# Mutating a nanobody against EutN

The target is the bacterial ethanolamine utilization protein EutN.

Target sequence: MQLAKVVGNVVSTSKDERLVGFKLLLIRKIDENENYIGELEIAVDTVGAGAGEVVIVVRSGGARHAAGREQAPLDAAIVGIVDTVEMEM

Starting nanobody, numbered sequentially along the chain: EVQVVESGGGLVQPGGSLRLSCAASGFDSSIVEYAIAWYRQAPGNQHERVAIIASDGGTLYRDSVKGRFTISRDNAKNTGYLQMNSLKSEDTAVYYCATLVVYKEGGPRLTPYWGQGTQVTVSS

Backbone model:
């Protein structure tokens, strides 16, 4: 897993059926100063993240399971927002 | 089940140092990976993220602690650390460690496991 920032939404009129039903966000990997150190990437959002938020991202088979489809074409899924992790008592 | 125990809190003068530890146990083969994070809560406030270290070693700090606090982890011991230098009265809070766990199965979710909290008091 890695730290990334949400940089935007995916707005698409594409007919790629593998993407239908997923909430898709644009992300970039960040360093400890929140500087971008990775390229722009599409991730499946499972937590309702918004632009400007620092998120926790998992990759590969974990990302496809995070999307709930083994056939999803994406390597990355957002599984958490670092500042809003809830404390349950 | 994953269990988390914090230690190392206490009373310290301004400018002093403390090292917090976050010992995690109960990991098994069902866990893919986990992050270690420190949160704090002062009386009357909501909790706030202090620092996080992801499984790839990437870190992030709250702006108010950058350059003073250092998060690290020892994966062989499943233990995280928060080195707190140049402490200020504003750092007074209960500090909570969390392990933020991803499992192989049961759907793609981040499962937080929290410790009991350790009090840090900075007072002259």
């Amino acid at each position: 897993m890695q730290l990334a920032k949400v940089v935007g939404n995916v707005v698409s009129t594409s007919k790629d059926e593998r993407l239908v039903g997923f909430k898709l966000l644009l992300i970039r990997k960040i360093d400890e100063n929140e500087n971008y150190i990775g390229e722009l990437e599409i991730a499946v959002d499972t937590v309702g993240a918004g632009a400007g938020e620092v998120v926790i991202v998992v990759r590969s088979g974990g990302a496809r399971h995070a999307a709930g489809r083994e056939q999803a074409p994406l390597d990355a899924a957002i599984v958490g927002i670092v500042d809003t992790v809830e404390m349950e008592m | 089940e994953v269990q988390v125990v914090e230690s190392g809190g206490g009373l310290v003068q301004p400018g002093g140092s403390l090292r917090l530890s976050c010992a995690a146990s109960g990991f098994d083969s069902s866990i893919v990976e986990y992050a270690i994070a420190w949160y704090r809560q002062a009386p009357g406030n909501q909790h706030e993220r202090v620092a996080i270290i992801a499984s790839d070693g990437g870190t992030l700090y709250r702006d108010s602690v950058k350059g003073r606090f250092t998060i690290s982890r020892d994966n062989a011991k499943n233990t995280g650390y928060l080195q707190m230098n140049s402490l200020k009265s504003e750092d007074t809070a209960v500090y909570y460690c969390a392990t933020l766990v991803v499992y192989k199965e049961g759907g793609p979710r981040l499962t937080p496991y929290w410790g009991q909290g350790t009090q840090v008091t900075v007072s002259s």

Every structure and binding effect described here is predicted by computation rather than measured.

## Step 1: E33I and L110I

Q: The nanobody's E33, in CDR1, lies against target M1 and hydrogen-bonds to its backbone. L110, in CDR3, contacts target I56 and V79. What if both become isoleucine?

A: Predicted affinity decreases sharply, and the nanobody cannot be reliably placed. Isoleucine's side chain cannot hydrogen-bond as E33 does, though either mutation could be responsible. The starting design remains the reference.

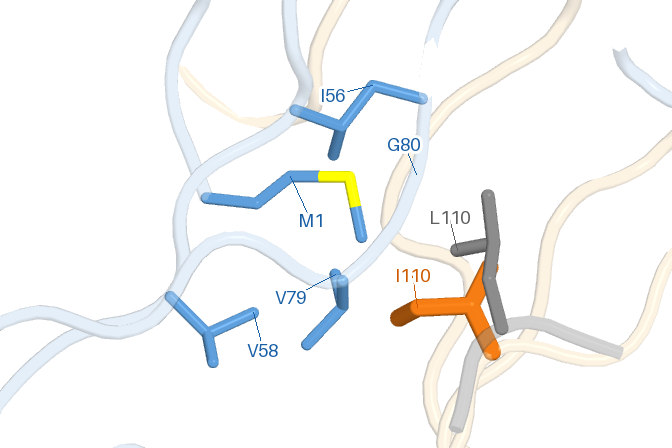
L110I overlaid on the earlier pose near target I56 and V79, with the old side chain gray, the new one orange and target residues blue. In every panel, a dashed line is a polar contact in that particular model; the discussion ignores those that don't recur across predictions.

## Step 2: P112Y

Q: P112, in CDR3, rests against target V85. How does tyrosine fare?

A: It is predicted to be neutral and is not kept. Y112 only grazes target I81, T84 and E86, while binder L100 loses target V85. The larger ring apparently adds little useful packing.

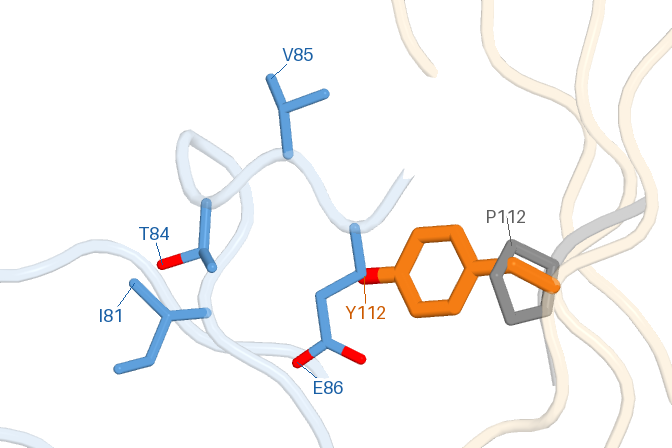
P112Y beside target I81, T84, V85 and E86.

## Step 3: A54V

Q: A54, in CDR2, touches target M1. What does valine do here?

A: Predicted affinity increases, making this the new reference. The valine reaches target M1, Q2 and L3, probably filling space that alanine leaves empty. Binder R109 also gains contact with target V47.

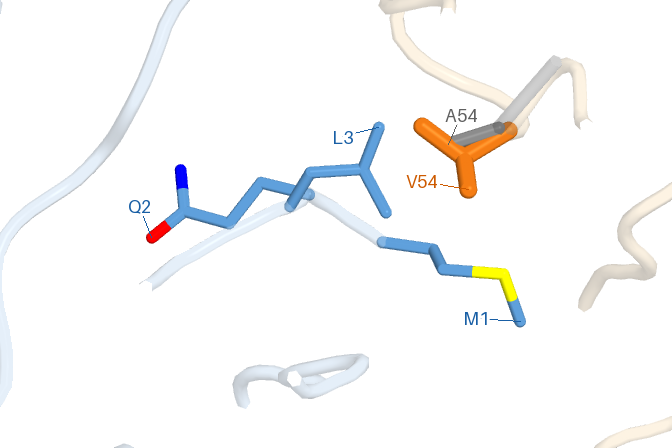
A54V beside target M1, Q2 and L3.

## Step 4: E33L

Q: Can leucine replace binder E33, which hydrogen-bonds to the backbone of target M1?

A: The variant ranks far worse, with no dependable binding pose. This mutation stands alone, suggesting that the glutamate's polar tip is an anchor that hydrophobic bulk cannot replace.

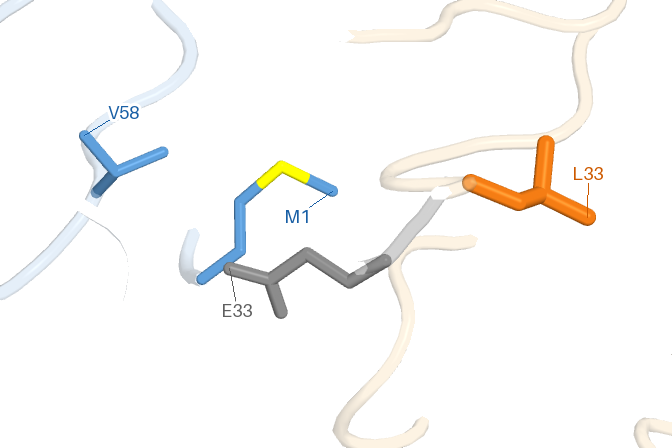
E33L near target M1 and V58.

## Step 5: S55L and P108T

Q: S55, in CDR2, hydrogen-bonds to target M1's backbone. P108, in CDR3, meets target T46 through packing and a backbone hydrogen bond. What happens with leucine and threonine, respectively?

A: The pair is predicted to be deleterious. T108 preserves both interactions, but L55 merely brushes M1, and binder Y96 loses target M89. The missing serine bond is a plausible cause, though it is not tested alone.

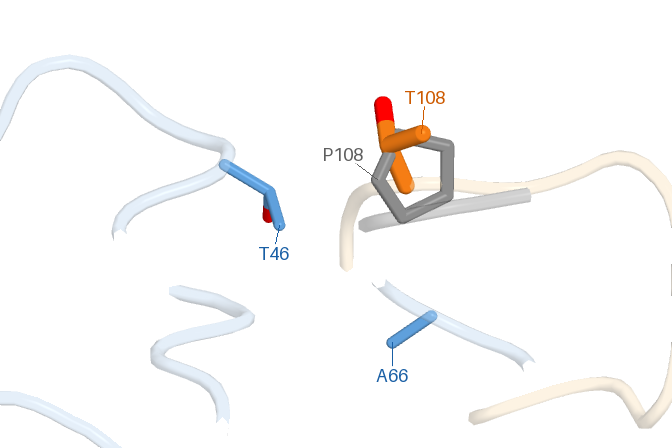
P108T near target T46 and A66.

## Step 6: T59V

Q: T59, in CDR2, hydrogen-bonds to target E32. What if valine swaps its hydroxyl for a methyl?

A: The design ranks better and becomes the reference. V59 now sits against E32. Perhaps the hydrogen bond earns little in competition with water, so a similarly shaped nonpolar group serves well.

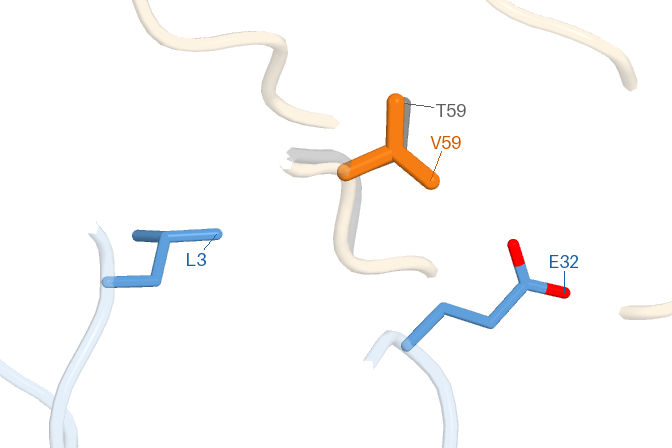
T59V beside target L3 and E32.

## Step 7: E33L and V102Y

Q: Binder E33 bonds to target M1, while V102, in CDR3, skims target M1 and V58. How does leucine at 33 fare alongside tyrosine at 102?

A: Predicted affinity decreases steeply, and no reliable pose emerges. E33L does this by itself, so we learn only that the tyrosine does not rescue it.

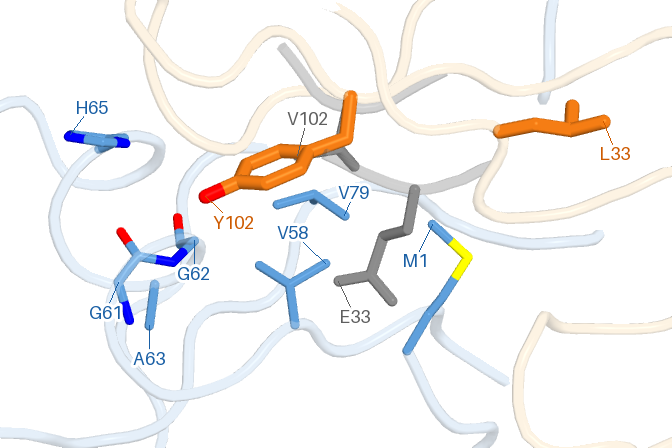
E33L and V102Y overlaid on the earlier pose near target M1, V58, H65 and V79.

## Step 8: E105D

Q: E105, in CDR3, has no lasting target contact. Does shortening it to aspartate matter?

A: The ranking is essentially unchanged, and the reference stays. D105 just grazes target H65, as might be expected of a peripheral residue that keeps its charge.

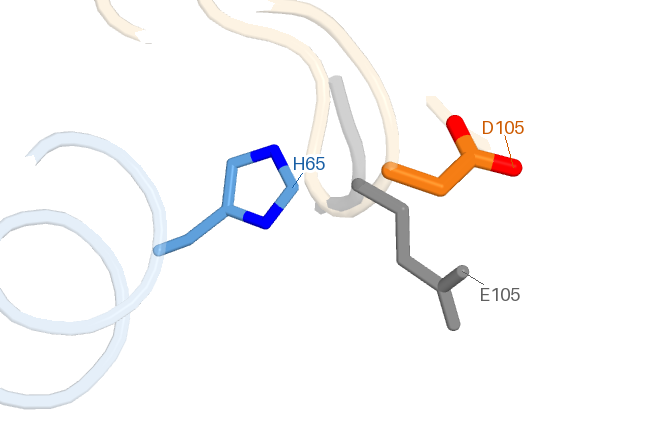
E105D near target H65.

## Step 9: V54L

Q: Binder V54 nestles against target M1, Q2 and L3. What about the larger leucine?

A: It ranks worse. L54 additionally reaches target I56, but binder I52 loses that contact, and binder D56 loses its bonds to target M1 and K29. Alanine seems too small for this space, and leucine large enough to disturb its neighbours.

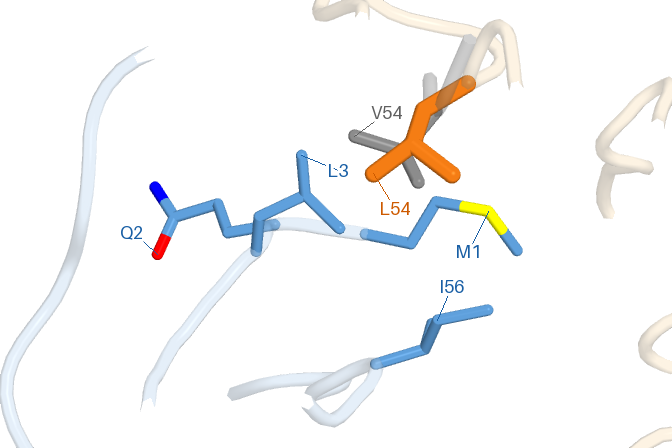
V54L beside target M1, Q2, L3 and I56.

## Step 10: D56Y

Q: D56, in CDR2, touches target M1 and Q2, pairs backbone to backbone with M1, and forms a salt bridge with target K29. How does tyrosine compare?

A: Predicted affinity decreases. Y56 retains only packing against M1, which binder V102 now also contacts. Losing the charge pair and the backbone bond is the likely cost.

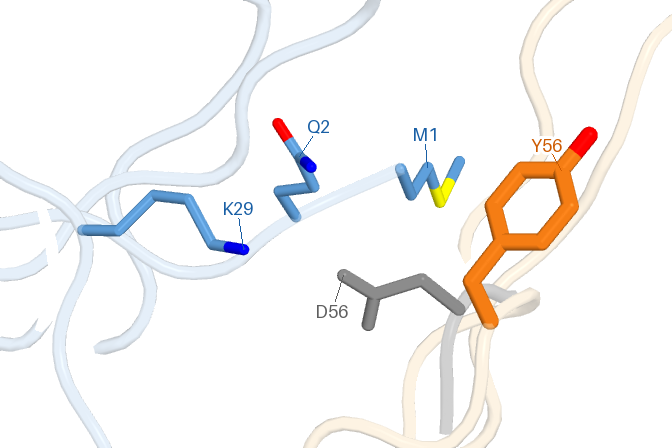
D56Y near target M1, Q2 and K29.

## Step 11: I52L and R109E

Q: I52, in CDR2, contacts target L3, I56 and V82, and R109, in CDR3, contacts target V47. What do leucine at 52 and glutamate at 109 change?

A: Together they are predicted to be neutral, and neither is kept. L52 holds only V82, while E109 still meets V47. Binder L60 shifts toward target L3 and V82, possibly compensating, although binder Y39 loses its hydrogen bond to V82.

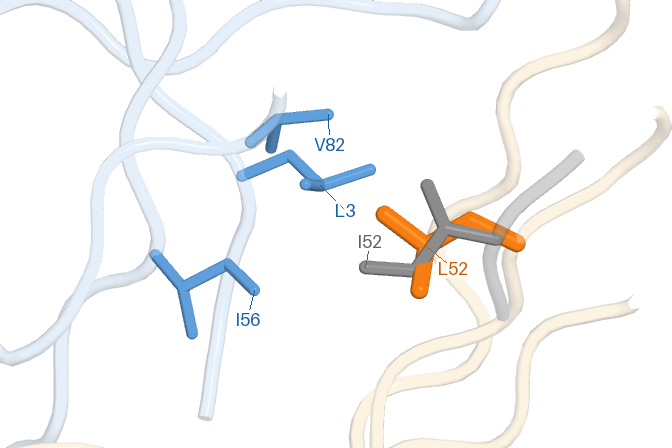
I52L beside target L3, I56 and V82.

## Step 12: I31T and K104R

Q: Neither I31 in CDR1 nor K104 in CDR3 steadily touches the target. What follows when they become threonine and arginine?

A: The pair is predicted to be beneficial, and both join the reference. T31 still makes no steady contact, but R104 hydrogen-bonds to target R59's backbone. Binder V102 gains target M1 and binder P108 gains target V58 and V79, while binder L110 loses target I56. Arginine's reach may help seat CDR3, though neither mutation is tested separately.

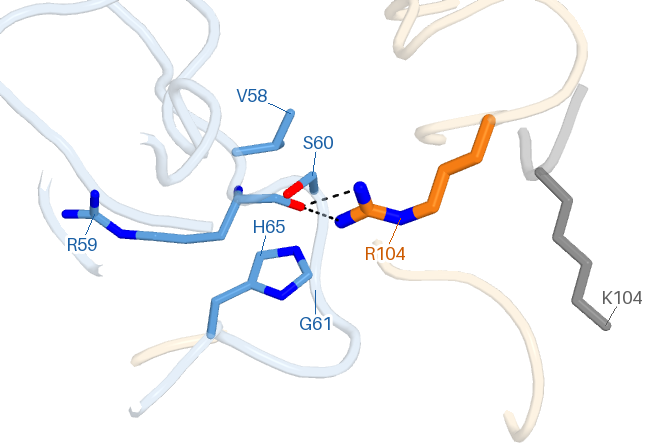
K104R near target V58, R59, S60 and G61.

## Step 13: D56T and R109S

Q: Binder D56 engages target M1, Q2 and K29, while binder R109 now only skims target V79. What if they become threonine and serine?

A: The variant ranks worse. T56 hydrogen-bonds to M1's backbone but lacks the salt bridge, and S109 still skims V79. Binder R104 also loses its bond. As with D56Y, the missing negative charge may matter, although R109S could contribute.

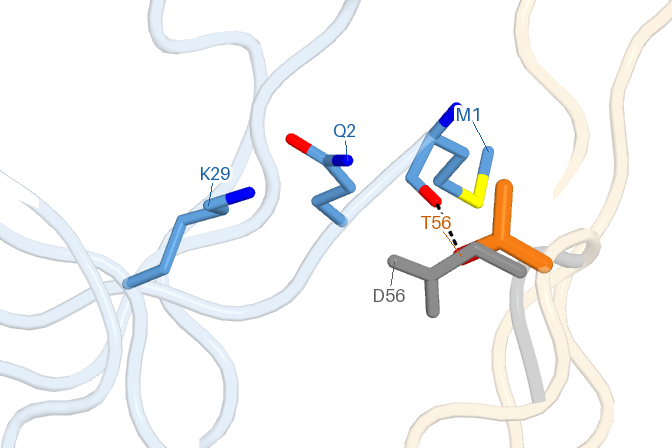
D56T near target M1, Q2 and K29.

## Step 14: L100V

Q: L100, in CDR3, leans on target V85. How does the shorter valine do?

A: Predicted affinity decreases greatly. V100 still touches V85, so the local contact does not explain it. Binder R104 loses target R59, P108 loses target V58 and A35 loses target M1, hinting that leucine supports the arrangement of the loops.

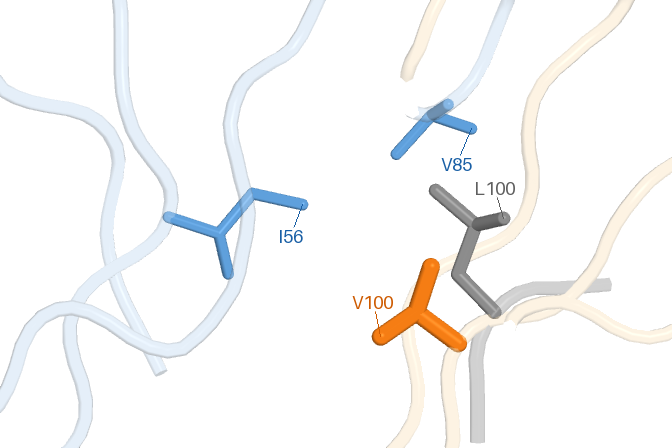
L100V near target I56 and V85.

## Step 15: G58Y

Q: G58, in CDR2, scarcely reaches target L3. What does a tyrosine side chain bring?

A: The mutation is predicted to be deleterious. Y58 finds target I37, but binder S55 and D56 lose their hydrogen bonds to target M1, and the salt bridge to target K29 breaks. Glycine probably permits the turn that aligns these residues.

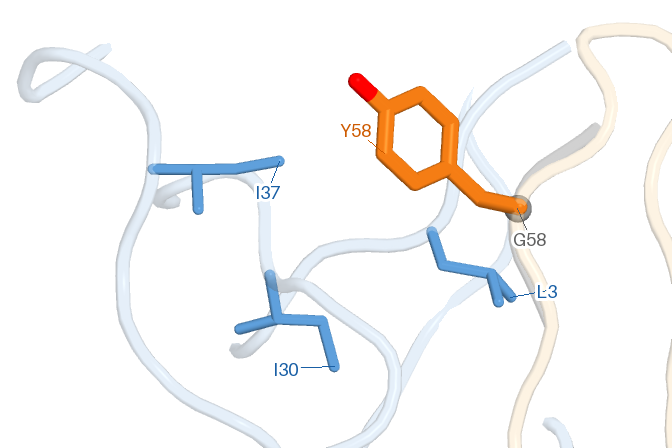
G58Y near target L3, I30 and I37.

## Step 16: I52M and L100W

Q: Binder I52 touches target I56 and V82, and binder L100 touches target V85. How do methionine at 52 and tryptophan at 100 compare?

A: They rank far worse. M52 keeps its partners and W100 adds target I56 and G80, yet binder R104 and P108 lose the same contacts as with L100V. Tryptophan may displace CDR3, though methionine's share is unknown.

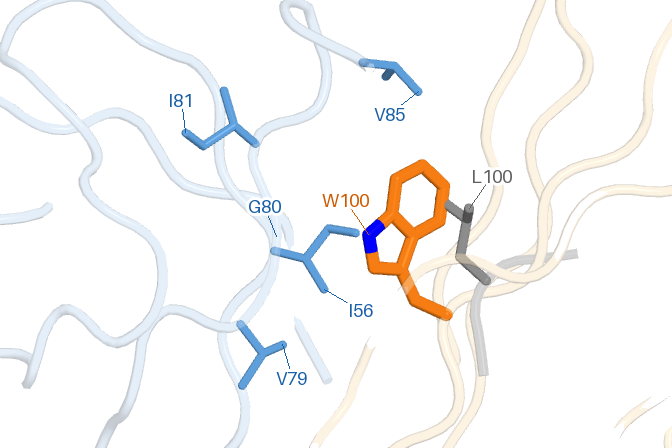
L100W near target I56, G80 and V85.

## Step 17: Y61L

Q: Y61, in CDR2, lightly touches target E32. What happens with leucine?

A: Predicted affinity is about the same, so the reference stands. L61 has no steady target contact, suggesting that the ring contributes little to the interface.

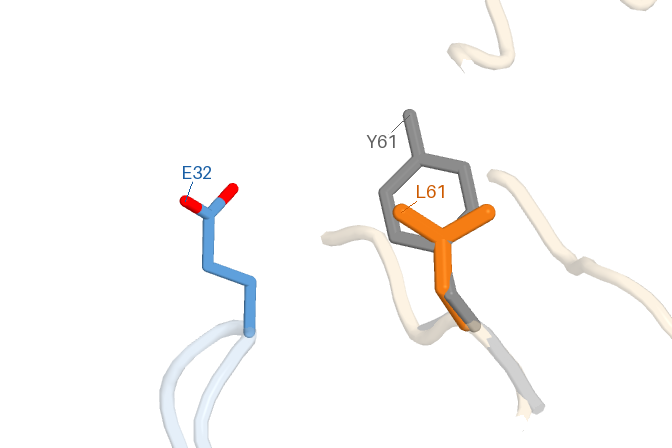
Y61L near target E32.

## Step 18: L60N

Q: L60, in CDR2, lies against target E32, E34 and V54. What does polar asparagine do there?

A: It is predicted to be neutral and is not adopted. N60 hydrogen-bonds to E34, and binder R49 gains packing with target D83, perhaps offsetting the lost leucine contacts.

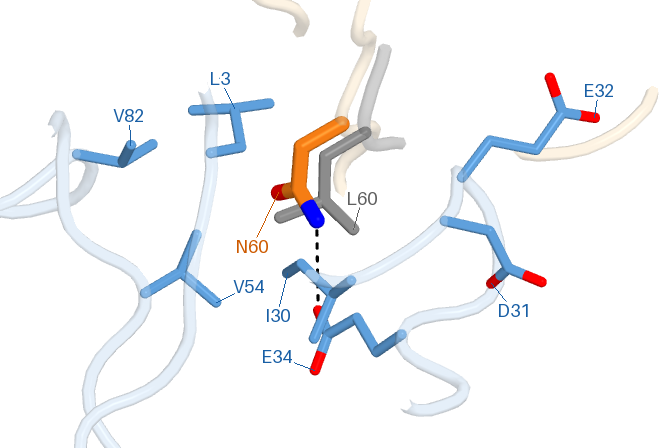
L60N near target E32, E34 and V54.

## The resulting nanobody

The best design carries I31T, A54V, T59V and K104R. It ranks far better than the start and has a confidently predicted interface.

Final sequence: EVQVVESGGGLVQPGGSLRLSCAASGFDSSTVEYAIAWYRQAPGNQHERVAIIVSDGGVLYRDSVKGRFTISRDNAKNTGYLQMNSLKSEDTAVYYCATLVVYREGGPRLTPYWGQGTQVTVSS

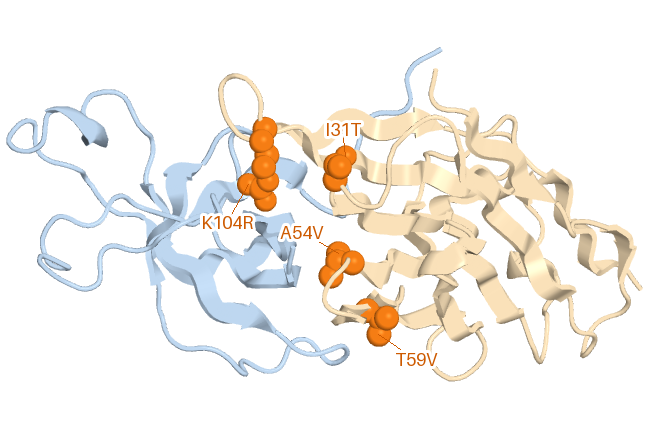
The final complex, with the target pale blue, the binder pale orange and the mutated side chains as orange spheres.

## What EutN wants from a binder

The predictions favor a polar grip on the target's N-terminus: binder E33, S55 and D56 hydrogen-bond to target M1, and D56 pairs with target K29. Nearby in the binder, they favor valine at 54 and 59 and glycine at 58.

In CDR3, they favor leucine at 100 against target V85, and arginine at 104 reaching target R59, the latter tested only alongside T31. Binder framework residues Y39, H47, R49, Y96 and W114 line the target's V82–M87 stretch, but their preferences are untested.

The predictions argue against making binder position 33 hydrophobic, removing the charge at 56, exceeding valine's size at 54, adding bulk at 58 or resizing 100. An extra contact is not expected to help when it costs the hydrogen bonds around it.